Researcher: This site asks a binder to cover small, partly nonpolar patches while satisfying the histidines, hydroxyls and positive charges around them. The target is the N-terminal phage integrase SAM-like domain-containing protein from Clostridioides difficile, possibly just one domain of it.

Target sequence: MKEYENTGIMFDECEMNLAEYLDFWFNKYVILNCKYNTQESYRIHIQTHIKPALGHYKLKSLTPATLQNFINAKFRSNYSQSTLEVIRAILKKL

Starting minibinder, 90 residues: MMTEKQRKLFRKIFKNDIRGIEDEEAREYAIDYFSNQSDEELFKLFSFLTLLLLEGNDELLKEFKEAKKDEEFKKAFVKVVREVLEEEKQ

Structure prediction before any mutation:
Amino acid sequence: MKEYENTGIMFDECEMNLAEYLDFWFNKYVILNCKYNTQESYRIHIQTHIKPALGHYKLKSLTPATLQNFINAKFRSNYSQSTLEVIRAILKKL
Amino acid sequence: MMTEKQRKLFRKIFKNDIRGIEDEEAREYAIDYFSNQSDEELFKLFSFLTLLLLEGNDELLKEFKEAKKDEEFKKAFVKVVREVLEEEKQ
């Protein structure tokens, strides 16, 4: 991500939490590169699943184990494989 | 109008979803995140979750899709969501 200084303060992506990064990523990439139905699907899956459970983590603290535990929790909540695949696709594109 | 059977179903699935987050800090964050949504947004989010969780049960899914058109049902649904969030906070 390109840092842009207006006051001489450097922006450090390592201090950003996932919730903040998801908003940035959605507005910078998803809106420009995905069809509307895909945008809305991603938006609602982020809002209902990803942001609530993972949004508080700093980006630097996210590990493959953390992401797998999150996916496992959704499976235990009885979400379908099709739902899990959408969530995985979003996480992979981050 | 929400039936007692529907109310029990929604409470069960929402509690199960929240309790599925094993990490206590993550679960507390999720509860706070949902609790801070407007009634309109909360209805949208949990209605979507309900549709996903009822997948495969055609009778319940049809019943929910019809019931959610009713304004009194919508109000009762959001009330159930907020009750669950408050119960899981404690």
């Amino acid at each position: 991500m390109k840092e842009y200084e207006n006051t001489g303060i450097m922006f450090d992506e390592c201090e950003m939490n996932l919730a903040e990064y998801l908003d940035f990523w959605f507005n910078k990439y998803v809106i420009l590169n995905c069809k509307y139905n895909t945008q809305e699907s991603y938006r609602i899956h982020i809002q209902t699943h990803i942001k609530p459970a993972l949004g508080h983590y700093k980006l630097k603290s996210l590990t493959p184990a953390t992401l797998q535990n999150f996916i496992n929790a959704k499976f235990r909540s009885n979400y379908s494989q099709s739902t899990l695949e959408v969530i995985r696709a979003i996480l992979k594109k981050l | 109008m929400m039936t007692e059977k529907q109310r029990k179903l929604f409470r069960k699935i929402f509690k199960n979803d929240i309790r599925g987050i094993e990490d206590e800090e993550a679960r507390e964050y999720a509860i706070d995140y949902f609790s801070n949504q407007s009634d309109e947004e909360l209805f949208k989010l949990f209605s979507f979750l309900t549709l996903l969780l009822l997948e495969g049960n055609d009778e319940l899914l049809k019943e929910f899709k019809e019931a959610k058109k009713d304004e009194e049902f919508k109000k009762a649904f959001v009330k159930v969501v907020r009750e669950v969030l408050e119960e899981e906070k404690q």

Modeller: All structures and binding effects here are computed estimates that only experiments could confirm. The binder's second helix lies over target Pro52, and its third runs past target Thr48 toward the Tyr79 loop. Each variant is compared with the baseline, the best design so far.

Researcher: What does A26S do to the binder?

Modeller: It is predicted to diminish binding sharply. Ala26, in the second helix, only grazes target Pro52, Ala53, His56 and Tyr57, yet with serine there is no reliable pose. A hydroxyl may be hard to satisfy there, and serine also favors helices less.

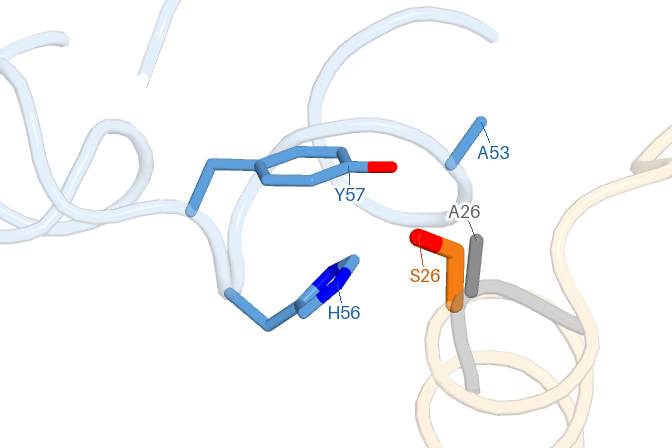
A26S overlaid on the baseline pose, with the old side chain gray, the new one orange, and target Ala53, His56 and Tyr57 blue. Each close-up shows one of several predicted models, with close polar atoms joined by dashes; the text counts only contacts that most of the models share.

Researcher: And Y29F?

Modeller: That variant is far less likely to bind, by the model. Binder Tyr29, also in the second helix, rests on target Pro52, Gly55 and His56. Phenylalanine keeps the ring but gives no dependable placement. The hydroxyl seems to matter, although no hydrogen bond to the target explains why.

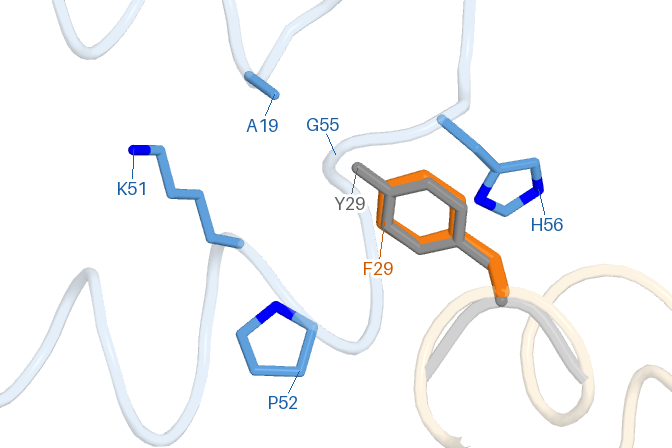
Y29F overlaid on the baseline pose near target Lys51, Pro52, Gly55 and His56.

Researcher: How does F48L fare?

Modeller: It underperforms badly in silico. From the binder's third helix, Phe48 covers target Ile44, His45 and Thr48. With leucine the docking becomes uncertain, which suggests this patch needs a broad, flat ring as well as hydrophobicity.

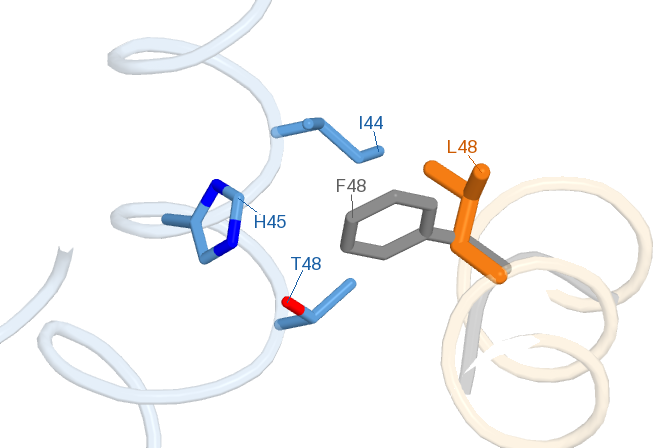
F48L overlaid on the baseline pose beside target Ile44, His45 and Thr48.

Researcher: What about A26L?

Modeller: It is predicted to be very harmful. Alanine's light touch around target Pro52 and His56 gives way to an unresolved pose. Leucine suits helices but may be too bulky here. Taken with serine, it suggests a need for something both small and nonpolar.

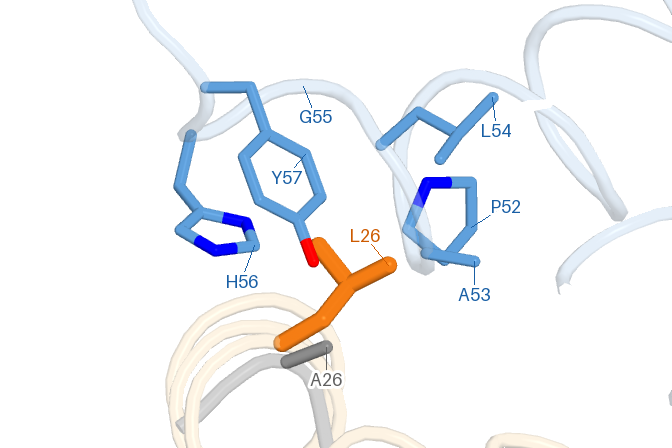
A26L overlaid on the baseline pose against target Pro52 through Tyr57.

Researcher: What happens with Q37K?

Modeller: It outperforms the baseline in silico and is carried forward. Neither glutamine nor lysine at this binder loop position makes lasting contact with the target. The mutation adds a positive charge, but the contacts don't explain the gain.

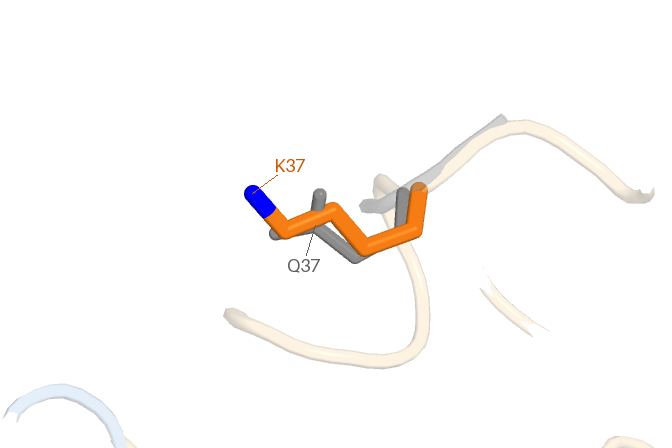
Q37K, with no target residue close enough to draw.

Researcher: And L51D?

Modeller: This is predicted to boost binding, so the baseline becomes Q37K+L51D. Position 51 is in the binder's third helix, and neither side chain holds a target contact. Trading a nonpolar group for a charge could act indirectly through the binder's surface or fold, but that is conjecture.

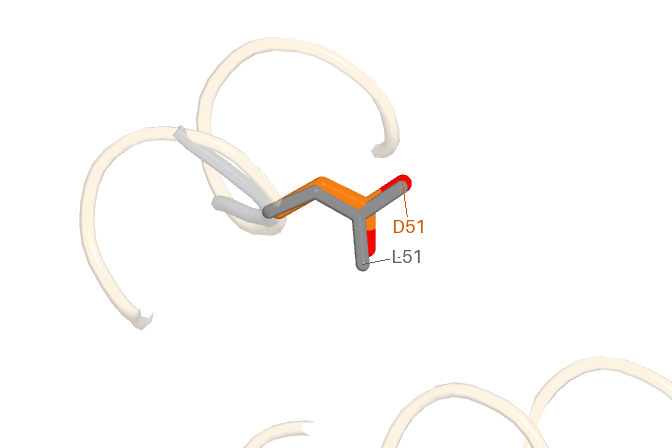
L51D, with no target residue near enough to show.

Researcher: How does A26S behave on this baseline?

Modeller: It is predicted to destabilize the complex severely. Ala26 still brushes target Pro52, Ala53, His56 and Tyr57, and serine again leaves the binder without a convincing position. The apparent preference for alanine persists alongside both retained mutations.

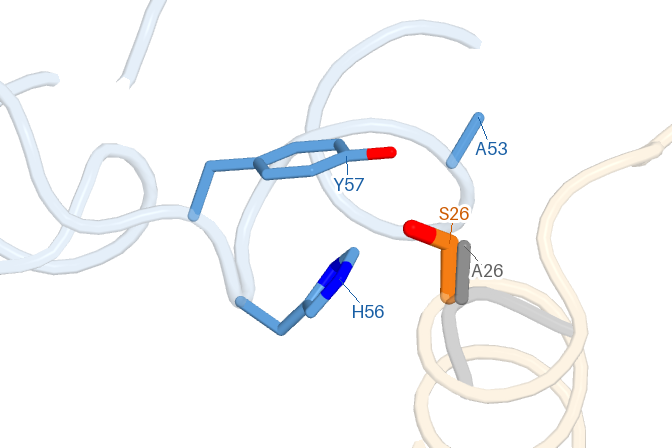
A26S overlaid on the baseline pose near target Ala53, His56 and Tyr57.

Researcher: What does Y29L give?

Modeller: By the model, a variant much less likely to bind. Leucine removes the ring that lies over target Pro52, Gly55 and His56, and no trustworthy pose emerges. Aromatic rings pack well against proline, but phenylalanine fares poorly too, so the site probably needs the whole tyrosine, hydroxyl included.

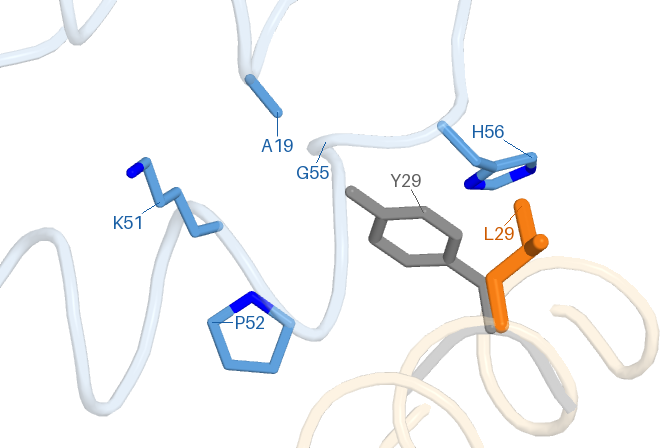
Y29L overlaid on the baseline pose near target Lys51, Pro52, Gly55 and His56.

Researcher: How about L53I?

Modeller: It underperforms by a wide margin in silico. Binder Leu53, in the third helix, sits against target Asn78 and Tyr79, and so does isoleucine. Binder Asn16 even gains a backbone hydrogen bond with target Ser77. These contacts don't account for the loss, though branching nearer the backbone may fit less well.

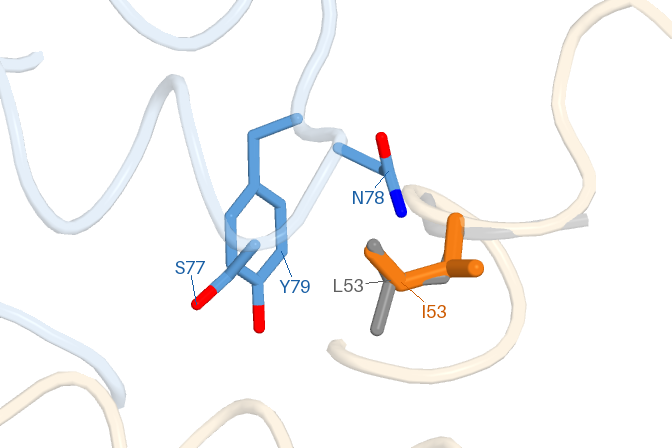
L53I beside target Ser77, Asn78 and Tyr79.

Researcher: What is the effect of F48M?

Modeller: Predicted binding diminishes greatly. Methionine is long and flexible, but it yields no secure pose to replace phenylalanine's packing on target Ile44, His45 and Thr48. Together with leucine, it points to the rigid aromatic face as the useful feature.

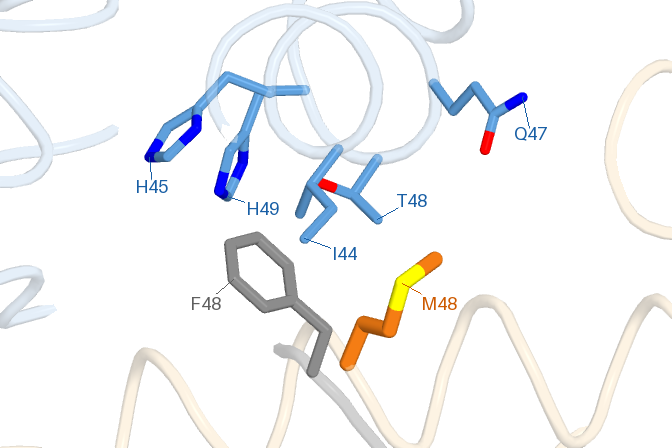
F48M near target Ile44, His45, Gln47, Thr48 and His49.

Researcher: And L53F?

Modeller: The mutation is predicted to be highly harmful. Leucine nestles against target Asn78 and Tyr79, whereas phenylalanine leaves the binder's placement in doubt. The ring may be the wrong size or shape for this loop, despite the neighboring tyrosine.

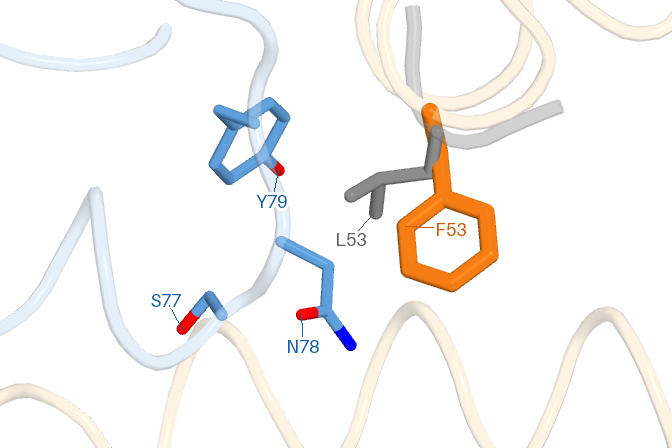
L53F next to target Ser77, Asn78 and Tyr79.

Researcher: What does D23E do?

Modeller: It is predicted to destabilize the complex strongly. Asp23, in the loop before the binder's second helix, only skims target His56 and Tyr57, yet glutamate gives no settled pose. The charge is unchanged, so length may matter. Aspartate often caps the start of a helix, though such a role is only an inference here.

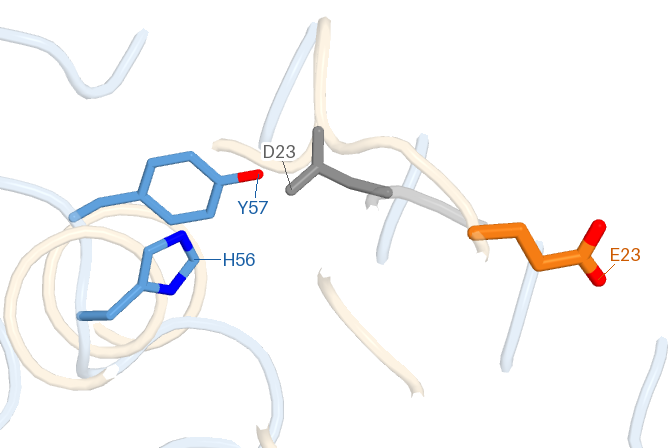
D23E overlaid on the baseline pose beside target His56 and Tyr57.

Researcher: How does L53M compare?

Modeller: It is far less likely to bind, by the model. Methionine touches target Asn78 and Tyr79 just as leucine does, so the contacts offer no explanation. With isoleucine and phenylalanine also faring poorly, leucine's particular shape seems important, whether against the target or within the binder.

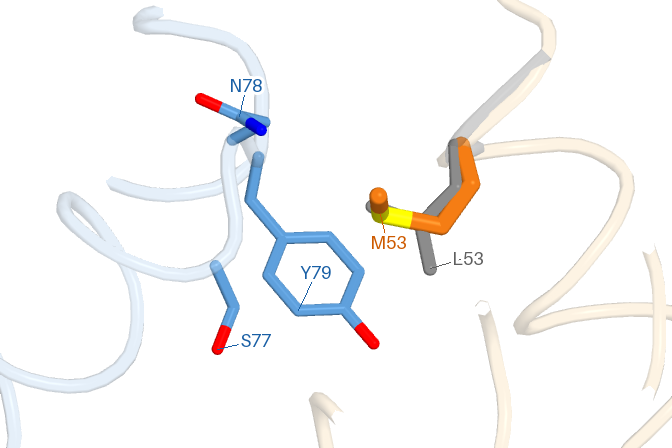
L53M alongside target Ser77, Asn78 and Tyr79.

Researcher: What about D17Y?

Modeller: In silico it underperforms heavily. Asp17, in the binder's first helix, forms a salt bridge with target Lys74, and both hydrogen-bonds to and packs against target Tyr79. Tyrosine produces no reliable pose. Being neutral and much larger, it presumably cannot replace a compact carboxylate between those partners.

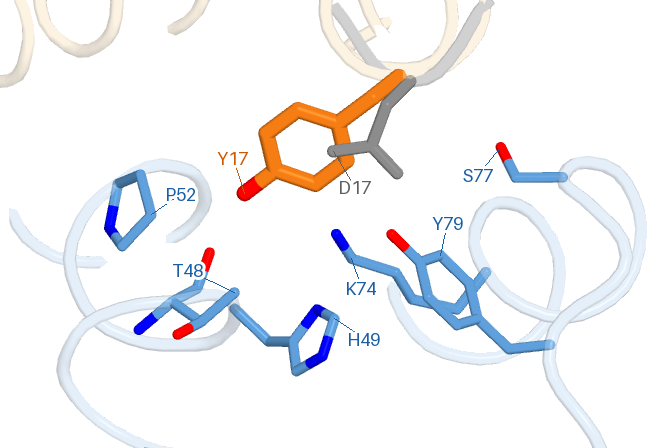
D17Y overlaid on the baseline pose near target His49, Lys74, Ser77 and Tyr79.

Researcher: And L52E?

Modeller: It is predicted to stabilize the complex and joins the baseline, now Q37K+L51D+L52E. Binder Leu52, in the third helix, packs only on target Tyr79. Glutamate keeps that contact, also packs on target His49 and Thr83, and hydrogen-bonds to target His45, His49 and Thr83. Histidines and hydroxyls can donate hydrogen bonds to a carboxylate, so glutamate likely satisfies polar groups that leucine cannot.

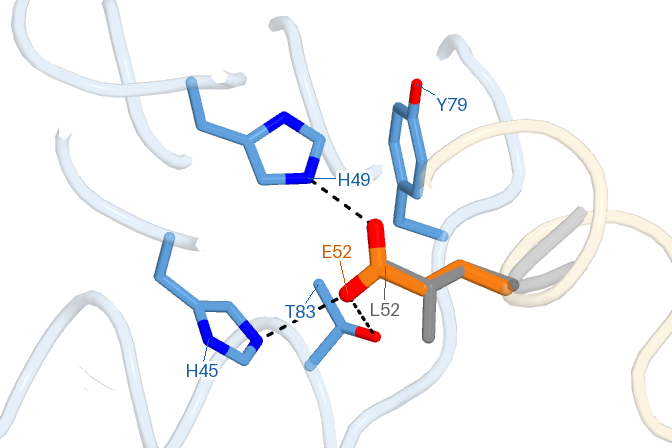
L52E among target His45, His49, Tyr79 and Thr83.

Researcher: What happens with F34S?

Modeller: It is predicted to diminish binding substantially. Phe34, in the binder's second helix, leans on target Pro52, while serine makes no lasting target contact. Binder Tyr33 also loses its packing and backbone hydrogen bond with target Gln47, suggesting that Phe34 helps hold its neighbor in place.

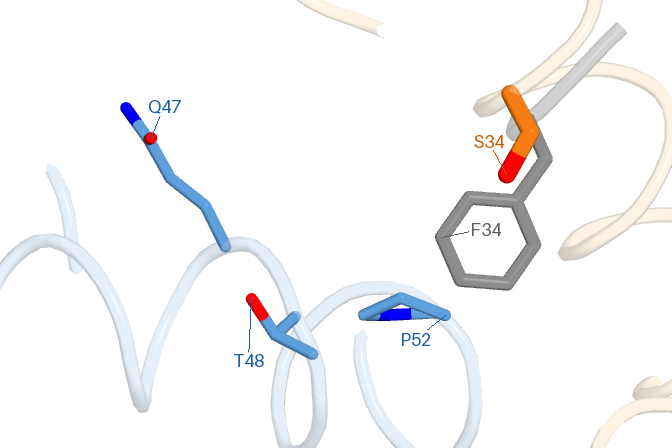
F34S near target Gln47, Thr48 and Pro52.

Researcher: How does Y33R fare?

Modeller: The model makes it much less likely to bind. Binder Tyr33 lies on target Gln47, Lys51 and Pro52 and hydrogen-bonds to the Gln47 backbone. With arginine, no clear pose remains. Arginine can donate hydrogen bonds, but it lacks the ring and may be repelled by target Lys51.

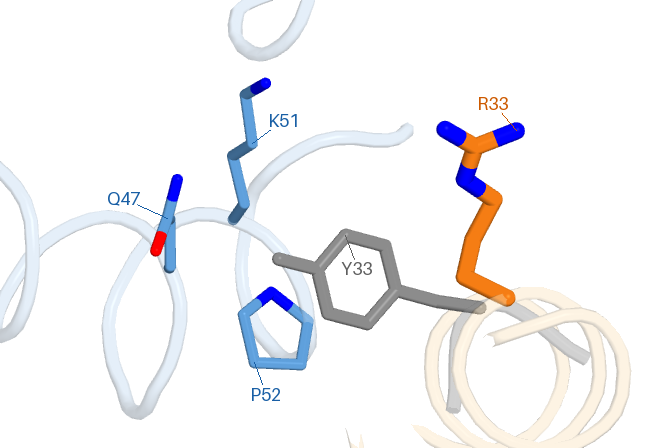
Y33R overlaid on the baseline pose beside target Gln47, Lys51 and Pro52.

Researcher: Which design comes out best overall?

Modeller: Q37K+L51D+L52E, which far outperforms the starting design in silico and has a confidently predicted interface. Of its mutations, only L52E makes steady contact with the target.

Final sequence: MMTEKQRKLFRKIFKNDIRGIEDEEAREYAIDYFSNKSDEELFKLFSFLTDELLEGNDELLKEFKEAKKDEEFKKAFVKVVREVLEEEKQ

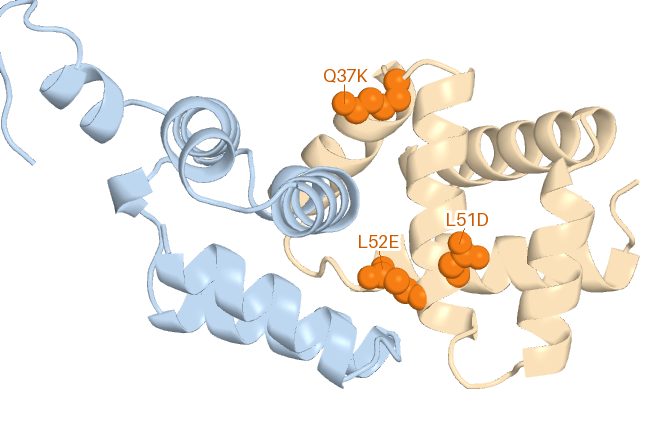
The whole final complex, with the target pale blue, the binder pale orange and side chains that differ from the start as orange spheres.

Researcher: So what does this target want from a binder?

Modeller: The predictions favor aromatic rings on the nonpolar patches. Binder Tyr29, Tyr33 and Phe34 gather around target Pro52, with a small, nonpolar Ala26 close by, and binder Phe48 covers target Ile44, His45 and Thr48. Leucine is preferred at binder position 53, against target Asn78 and Tyr79.

On the polar side, they favor carboxylates with matching partners: binder Asp17 with target Lys74 and Tyr79, and binder Glu52 with target His45, His49 and Thr83. Binder Glu22 and Glu55 also pair with target Arg76 and Ser80 respectively, though no variant tests them. Away from direct contact, binder Lys37 and Asp51 are predicted to be helpful for unclear reasons.

The predictions argue against removing the binder's interface rings or Tyr29's hydroxyl, adding bulk or polarity at position 26, lengthening Asp23, giving up Asp17's carboxylate, and treating other hydrophobic residues as equivalent to Leu53.